The target is a DUF2922 domain-containing protein from Clostridium.

Target sequence: MEYTLAMNFLTESGLKTTLSVSGVKTSLTKDEVNALMDIVISKNIFETNSGDLVKKAGAQLTQRQVTKFDVA

Starting nanobody, numbered sequentially along the chain: QVQLVESGGGSVQAGGSLRLSCAASGKTDGIFFMGWFRQAPGKEREGVAALPLRRGRTYYADSVKGRFTVSLDNAKNTVYLQMNSLKPEDTALYYCAALRLLSEDLLFLNLEFYWGQGTQVTVSA

Predicted structure:
């Protein structure tokens, strides 16, 4: 199972910015996503031209499952 | 595809030092961050340290701040974790990780996560 976590933030200037992370091999709980987004904000690890990421604006976790068919 | 190979794990007594290495190969031209996670038996995997290869800020978990240093050899696409003043609670399987930039526009960063196989660090009292 692969997951994609999309995290939405507001910048200092009020723009909405999305950080999307794929290749996550485990599901995440609401509390884990909240904690991760809090770290992104409090540690200010991503720099943007519109200023720092300062507020959480939502998140989505998408599960991807692939079934391959050999058709010949 | 990015491959990550860790080395430098081992056993050490409390107060000792170890240096972990993680070499990245494959499609390394888009790597945005590299860093380290760890997982002790019966615990959740936790972030330890990370540094940017392009832009951003270096991260350290509070539990390792002042004792661990993450660094980069850009020419070799290799990240190091210097671990000083080791404690028994630092015992864990240490994983290298990388975030690769797949695409970016004005309001969107699309990243992909890669893991190494892990290297064991054991700190005895």
């Amino acid at each position: 199972m692969e997951y994609t976590l999309a995290m939405n933030f507001l910048t200092e200037s009020g723009l909405k910015t999305t950080l999307s992370v794929s290749g996550v091999k485990t599901s995440l709980t609401k509390d884990e996503v909240n904690a991760l987004m809090d770290i992104v904000i409090s540690k200010n690890i991503f720099e943007t031209n519109s200023g720092d990421l300062v507020k959480k604006a939502g998140a989505q976790l998408t599960q991807r499952q692939v079934t391959k068919f050999d058709v010949a | 595809q990015v491959q990550l190979v860790e080395s430098g794990g081992g056993s050490v007594q409390a107060g000792g030092s170890l240096r972990l290495s993680c070499a990245a190969s494959g499609k390394t031209d888009g790597i945005f961050f590299m860093g380290w996670f760890r997982q002790a038996p019966g615990k959740e995997r936790e972030g330890v340290a990370a540094l940017p290869l392009r832009r951003g800020r270096t991260y350290y978990a509070d539990s390792v701040k002042g004792r661990f240093t993450v660094s980069l050899d850009n020419a070799k696409n290799t990240v190091y974790l210097q671990m000083n003043s080791l404690k028994p609670e630092d015992t864990a399987l240490y994983y290298c990780a990388a975030l690769r930039l797949l695409s970016e526009d004005l309001l969107f960063l699309n990243l992909e996560f890669y893991w190494g196989q892990g290297t064991q660090v054991t700190v005895s009292a």

All structures and outcomes here are a structural model's predictions, and none has been verified by experiment.

## Round 1

Problem: The binder's Tyr59 packs against target Ile39 and Lys43. Its Leu111, in CDR3, touches target Val21 and Phe46 and forms backbone hydrogen bonds with Ser20 and Ser22. What does Tyr59Asp + Leu111Ala do?

Solution: Predicted binding is reduced, and the model finds no reliable pose. Both replacements remove hydrophobic surface, so either could be responsible. The starting design stays.

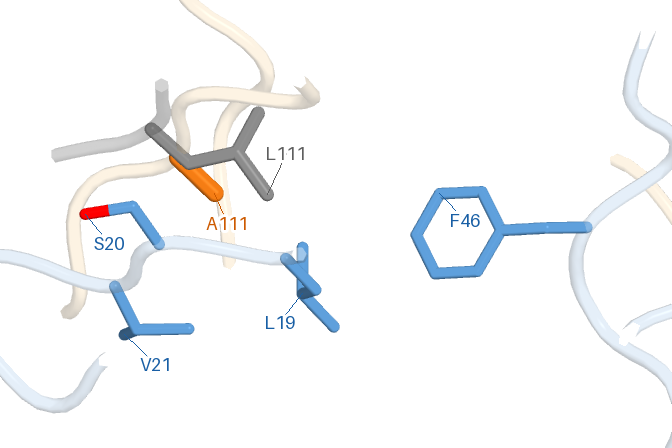
Leu111Ala beside target Leu19, Ser20, Val21 and Phe46, with the old side chain gray, the new one orange and target residues blue. The close-ups each come from a single predicted structure, whose polar contacts are dashed; the text follows the consensus of the predictions, so the two can differ.

## Round 2

Problem: In CDR3, Leu99 grazes target Val21, Leu107 touches target Leu15, and Leu109 meets target Leu19 and Phe46. How does Leu99Ile + Leu107Ser + Leu109Phe fare?

Solution: Predicted binding is essentially unchanged, so the edits are dropped. The binder shifts: Ile99 reaches target Leu36, Ser107 loses target Leu15, and Phe109 adds target Thr17 and Thr48. Backbone bonds to target Thr18 and Ser20 survive, and the gains and losses may cancel.

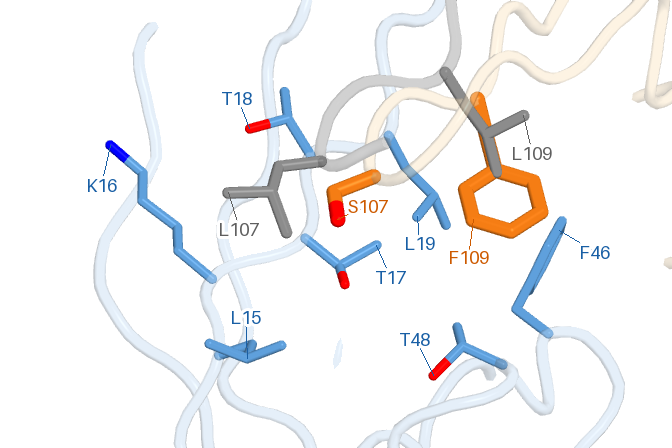
Leu109Phe and Leu107Ser near target Leu15, Thr17, Leu19, Phe46 and Thr48.

## Round 3

Problem: Arg57 in CDR2 hydrogen-bonds to the backbone at target Asn44 and Ile45 and forms a salt bridge with Glu47. Leu99 only brushes target Val21. What follows from Arg57His + Leu99Ala?

Solution: Predicted affinity decreases sharply, with no dependable pose, and the pair is discarded. Shorter, mostly neutral histidine probably cannot keep the salt bridge, though shrinking Leu99 may also matter.

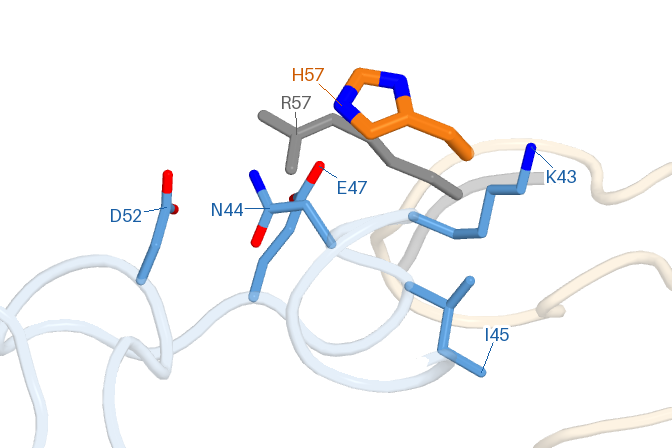
Arg57His laid onto the earlier pose, near target Lys43, Asn44, Ile45 and Glu47.

## Round 4

Problem: Arg55, also in CDR2, hydrogen-bonds to the backbone of target Glu47. What happens with Arg55Ile alone?

Solution: The variant is predicted to bind much more weakly and has no convincing pose. Isoleucine offers neither a side-chain hydrogen bond nor a positive charge, which this acidic spot on the target probably favors. Arg55 stays.

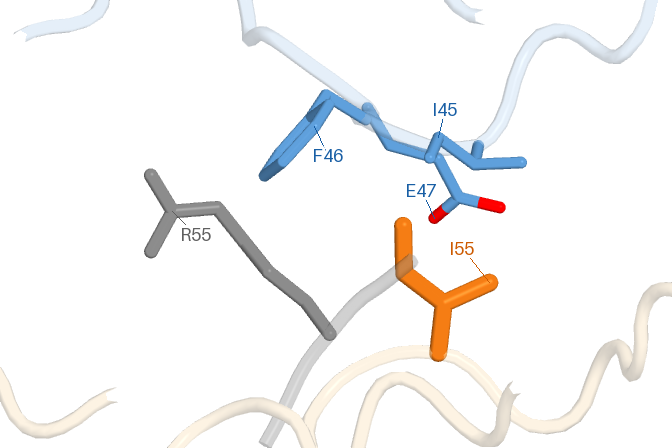
Arg55Ile laid onto the earlier pose, beside target Ile45, Phe46 and Glu47.

## Round 5

Problem: Phe32 in CDR1 rests against target Phe46. What is the effect of Phe32Asn?

Solution: Predicted binding is reduced, and the binder cannot be placed reliably. A small polar amide is likely a poor substitute for a ring beside the target's phenylalanine. The replacement is dropped.

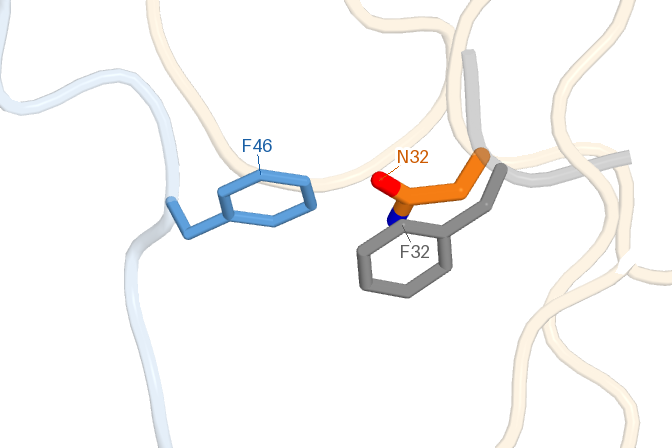
Phe32Asn beside target Phe46.

## Round 6

Problem: The binder's Phe32 still rests against target Phe46. What is the effect of Phe32Tyr?

Solution: Predicted affinity increases, and this becomes the best design so far. Tyr32 only skims target Phe46 and Glu47, while the binder's Arg55 gains a hydrogen bond to target Asn49. Keeping the ring and adding a hydroxyl may suit this partly polar spot, though Tyr32's own contacts do not explain the gain.

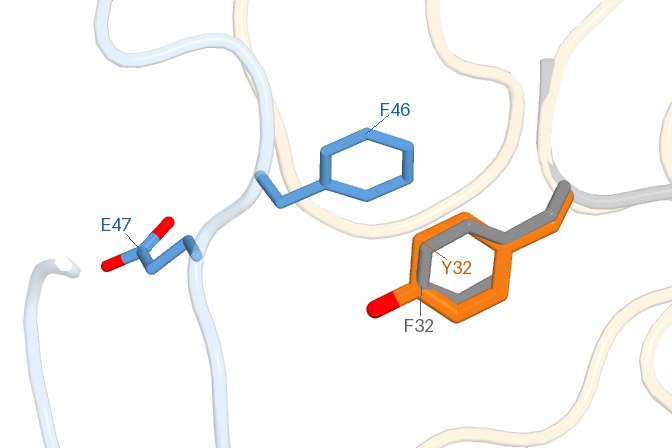
Phe32Tyr beside target Phe46 and Glu47.

## Round 7

Problem: The binder's Arg57 now packs against target Asn44, Leu111 against target Phe46, and Phe113 against target Val21 and Gly23. All three also make backbone bonds to the target. How does Arg57Gly + Leu111Arg + Phe113Gln compare with the best design so far?

Solution: Predicted binding is greatly reduced, with no trustworthy pose, so none is kept. Putting charged and polar groups against hydrophobic residues is probably costly, but losing the Arg57 side chain could contribute too.

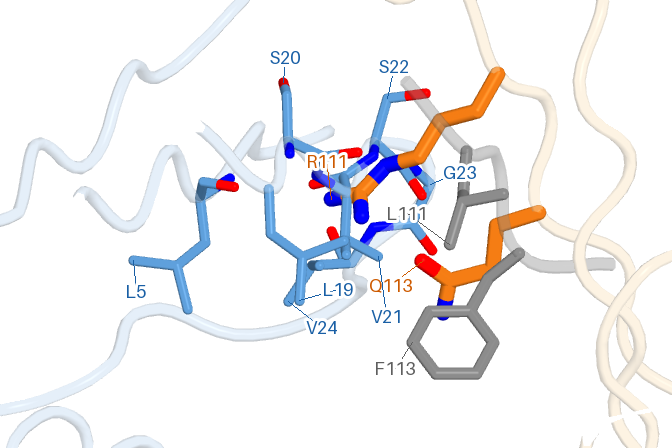
Leu111Arg and Phe113Gln laid onto the earlier pose, along target Leu19 to Val24.

## Round 8

Problem: The binder's Tyr32 skims target Phe46 and Glu47, and Leu111 touches target Phe46 while bonding to Ser20 and Ser22. What does Tyr32Phe + Leu111Ile do?

Solution: Predicted affinity decreases steeply, no reliable pose emerges, and the pair is dropped. This variant is simply the starting design with Ile111, so the lost pose points to that replacement. Isoleucine branches closer to the backbone than leucine and may fit poorly here.

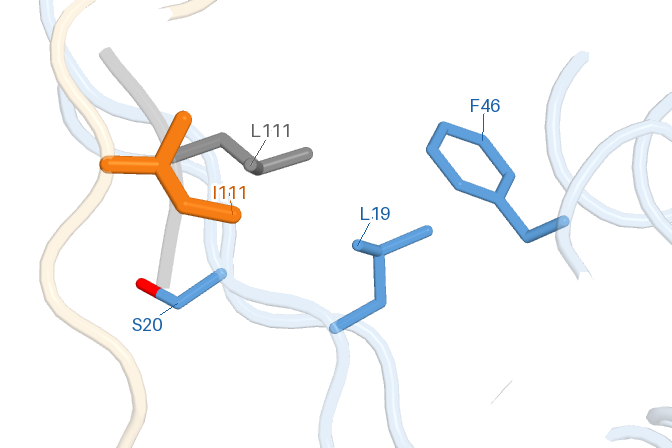
Leu111Ile laid onto the earlier pose, near target Leu19, Ser20 and Phe46.

## Round 9

Problem: In CDR3, Phe108 lies against target Thr18 and Ser20, and Phe113 against target Val21 and Gly23. What comes of Phe108Leu + Phe113Leu?

Solution: The design is predicted to bind more tightly, and both replacements carry forward. Leu108 touches only target Thr18, and Leu113 retains just the backbone bond to target Ser22. Less packing does not explain a gain; perhaps smaller side chains let CDR3 settle along the target strand. Neither edit can be credited alone.

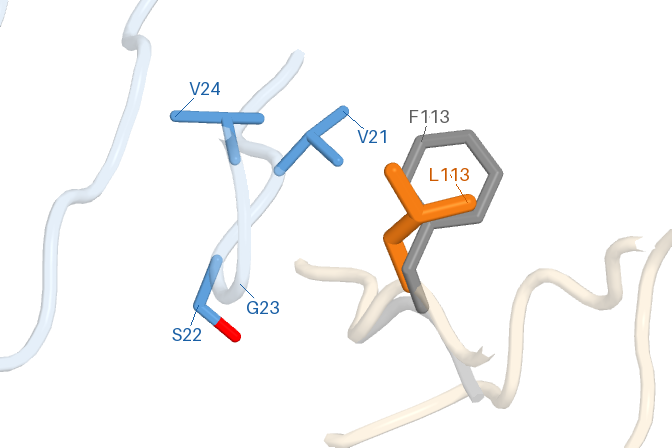
Phe113Leu beside target Val21, Ser22, Gly23 and Val24.

## Round 10

Problem: The binder's Phe33 contacts target Ile45 and Phe46, Leu111 touches Phe46 and bonds to target Ser20 and Ser22, and Glu112 sits near the like charge of target Glu2. How does Phe33Leu + Leu111Pro + Glu112Asp fare?

Solution: The variant is predicted to bind far more weakly, lacks a credible pose and is discarded. Proline has no backbone NH and probably disrupts the pairing with the target strand, although the other two edits may share the cost.

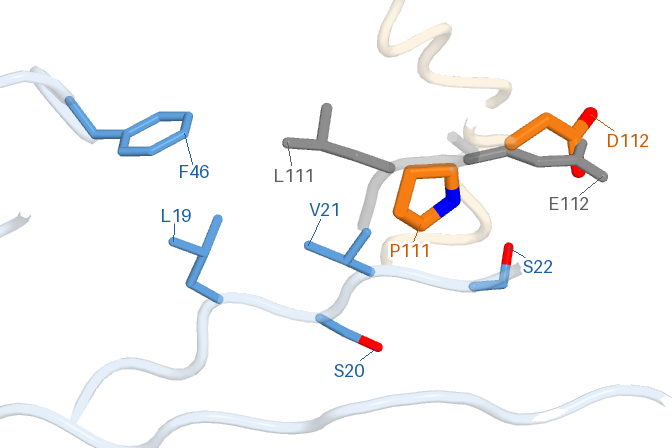
Leu111Pro and Glu112Asp laid onto the earlier pose, near target Leu19 to Ser22 and Phe46.

## Round 11

Problem: Pro52 in CDR2 has no consistent target contact. Leu106 in CDR3 touches target Asn49 and Ser50, with a backbone bond to the latter. What does Pro52Leu + Leu106Asp do?

Solution: Predicted binding is reduced, so both are dropped. Leu52 grazes target Ile45, and Asp106 makes backbone hydrogen bonds to target Thr17 and Ser50. The binder's Phe33 loses target Ile45 and Phe46, which may outweigh the new contacts.

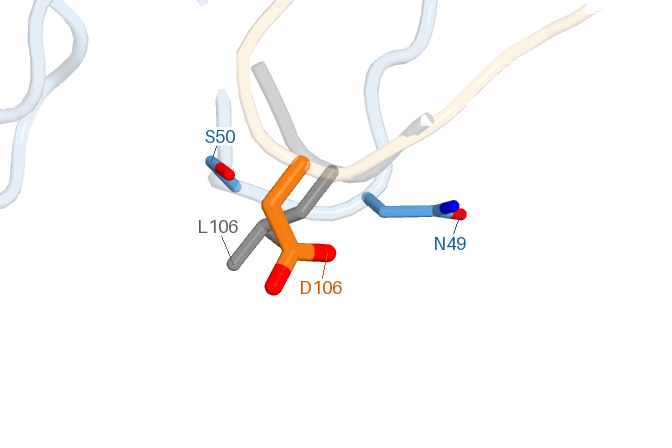
Leu106Asp beside target Asn49 and Ser50.

## Round 12

Problem: The binder's Gly56 lies just within reach of target Ile45 and Glu47, while Leu107 and Leu111 touch target Leu15 and Phe46 respectively. What follows from Gly56Ala + Leu107Ala + Leu111Thr?

Solution: Predicted affinity decreases greatly, leaving no dependable pose, and nothing is kept. The causes cannot be separated, but small, polar Thr111 fits the pattern of setbacks whenever that leucine is replaced.

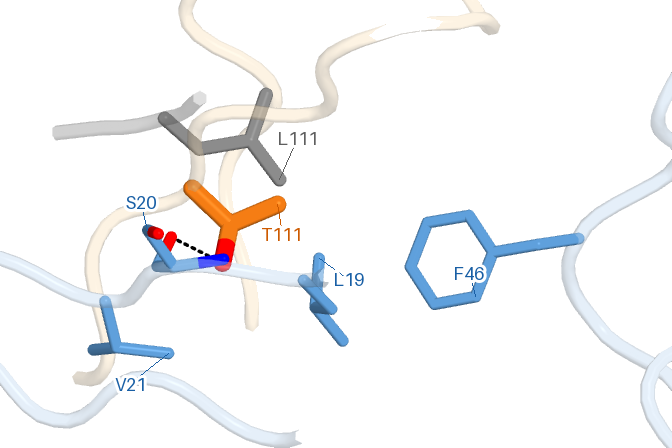
Leu111Thr near target Leu19, Ser20, Val21 and Phe46.

## Round 13

Problem: The binder's Leu107 packs against target Leu15 and shares a backbone bond with target Thr18. What happens with Leu107Pro?

Solution: Predicted binding is much reduced, and leucine stays. Pro107 keeps the backbone bond but loses target Leu15, and neighboring Leu106 loses its packing against target Asn49 and its bond to Ser50. Ser107 also lost that leucine contact in round 2, with no net penalty in that combination, so proline's rigidity may be the larger problem.

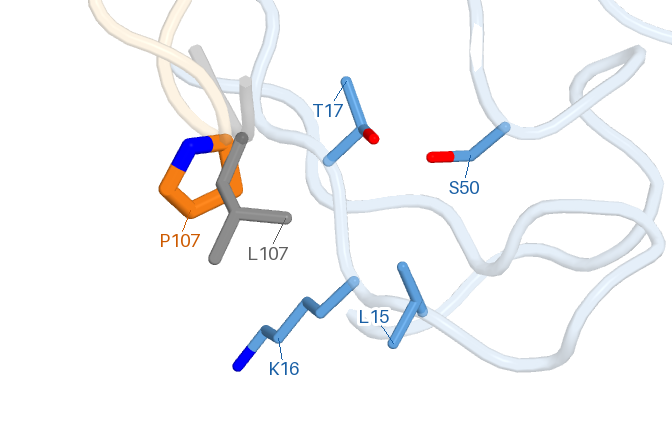
Leu107Pro near target Leu15, Lys16, Thr17 and Ser50.

## Round 14

Problem: The binder's Pro52 makes no lasting contact with the target. What does Pro52Leu do on its own?

Solution: The variant is predicted to bind more weakly and is dropped. Leu52 grazes target Ile45, and Arg55 trades its backbone bond to target Glu47 for a salt bridge. Phe33 again loses target Ile45 and Phe46, so this edit suffices for that loss in round 11. Proline probably shapes CDR2 and leaves room for Phe33.

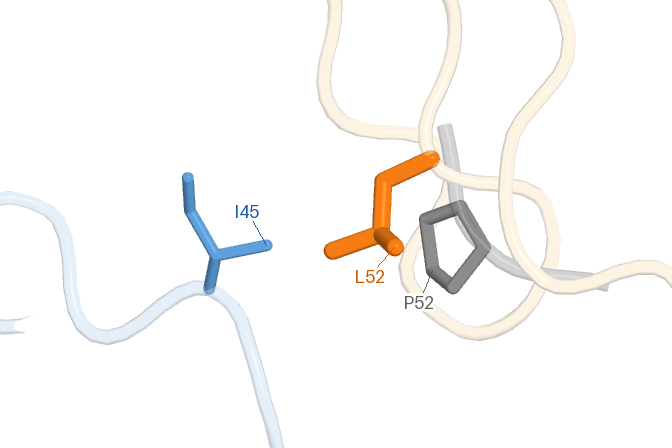
Pro52Leu beside target Ile45.

## Round 15

Problem: In CDR3, Leu106 touches target Asn49 and Ser50, Asn110 brushes target Ser20, and Glu112 lies near target Glu2. How does Leu106Phe + Asn110Arg + Glu112His fare?

Solution: Predicted binding is improved, and all three carry forward. Phe106 has no persistent contact, Arg110 still only brushes target Ser20, and His112 packs against and hydrogen-bonds to target Ser22. The pose shifts, bringing Arg55 onto target Asn44 and Ile45 and framework Glu44 to target Thr26. Relieving the repulsion with target Glu2 may help, but no edit is isolated.

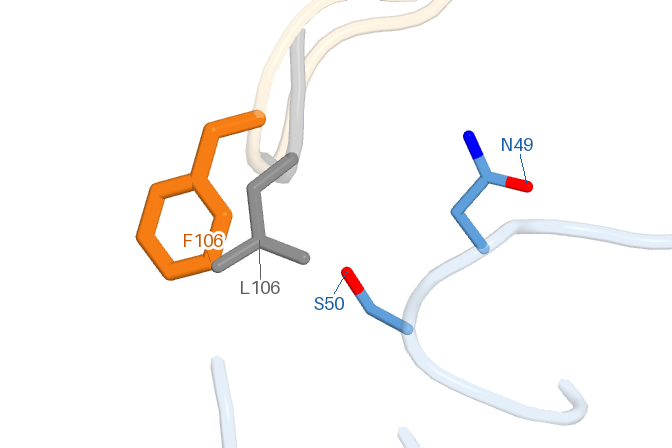
Leu106Phe beside target Asn49 and Ser50.

## Round 16

Problem: In the shifted pose, the binder's Leu107 still touches target Leu15 and bonds to target Thr18. What does Leu107Pro do here?

Solution: Predicted affinity decreases, so leucine is retained. Pro107 keeps the backbone bond, and Phe106 takes over the contact with target Leu15. However, the binder's Glu104 loses target Asn49 and Leu109 loses target Phe46, again suggesting that proline distorts the loop.

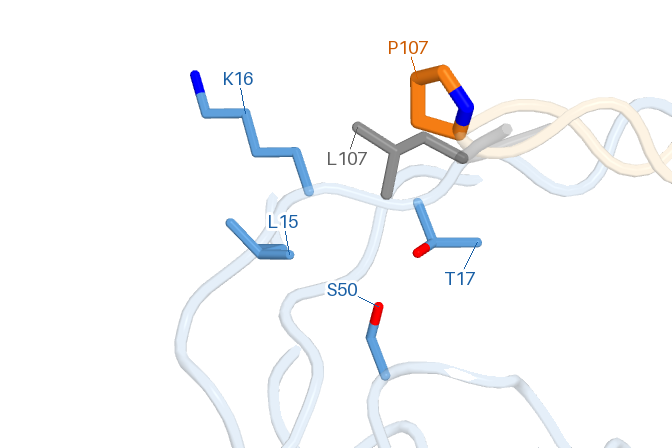
Leu107Pro near target Leu15, Lys16, Thr17 and Ser50.

## What the predictions favor

The best design overall comes from round 15 and carries Phe32Tyr + Leu106Phe + Phe108Leu + Asn110Arg + Glu112His + Phe113Leu. It is predicted to bind much more tightly than the start, with moderate confidence in the modelled interface.

Final sequence: QVQLVESGGGSVQAGGSLRLSCAASGKTDGIYFMGWFRQAPGKEREGVAALPLRRGRTYYADSVKGRFTVSLDNAKNTVYLQMNSLKPEDTALYYCAALRLLSEDFLLLRLHLYWGQGTQVTVSA

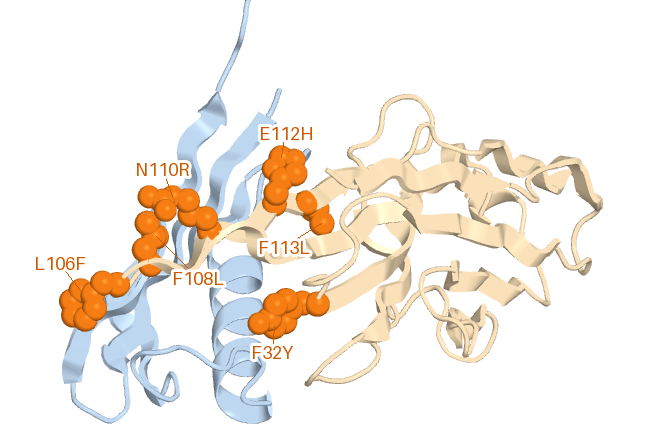
The final complex, with the target pale blue, the binder pale orange and side chains that differ from the start as orange spheres.

The predictions favor a CDR3 whose positions 107, 109, 111 and 113 pair their backbone with target Thr18, Ser20 and Ser22. Hydrophobic side chains at 107, 109 and 111 cover target Leu15, Leu19, Val21 and Phe46. Leucine looks especially important at 111, although it was only replaced alongside other edits. Leucines at 108 and 113 are favored as a pair, and His112 in place of an acid near target Glu2 is favored as part of its trio.

Along target Asn44 to Glu47, the predictions favor aromatic rings at binder positions 32 and 33, with tyrosine at 32, and arginine at 55. Arg57 may be worth keeping, on weaker evidence. Changes to avoid include proline at 107, leucine for Pro52, asparagine at 32, isoleucine at 55, and small, charged, beta-branched or proline residues at 111.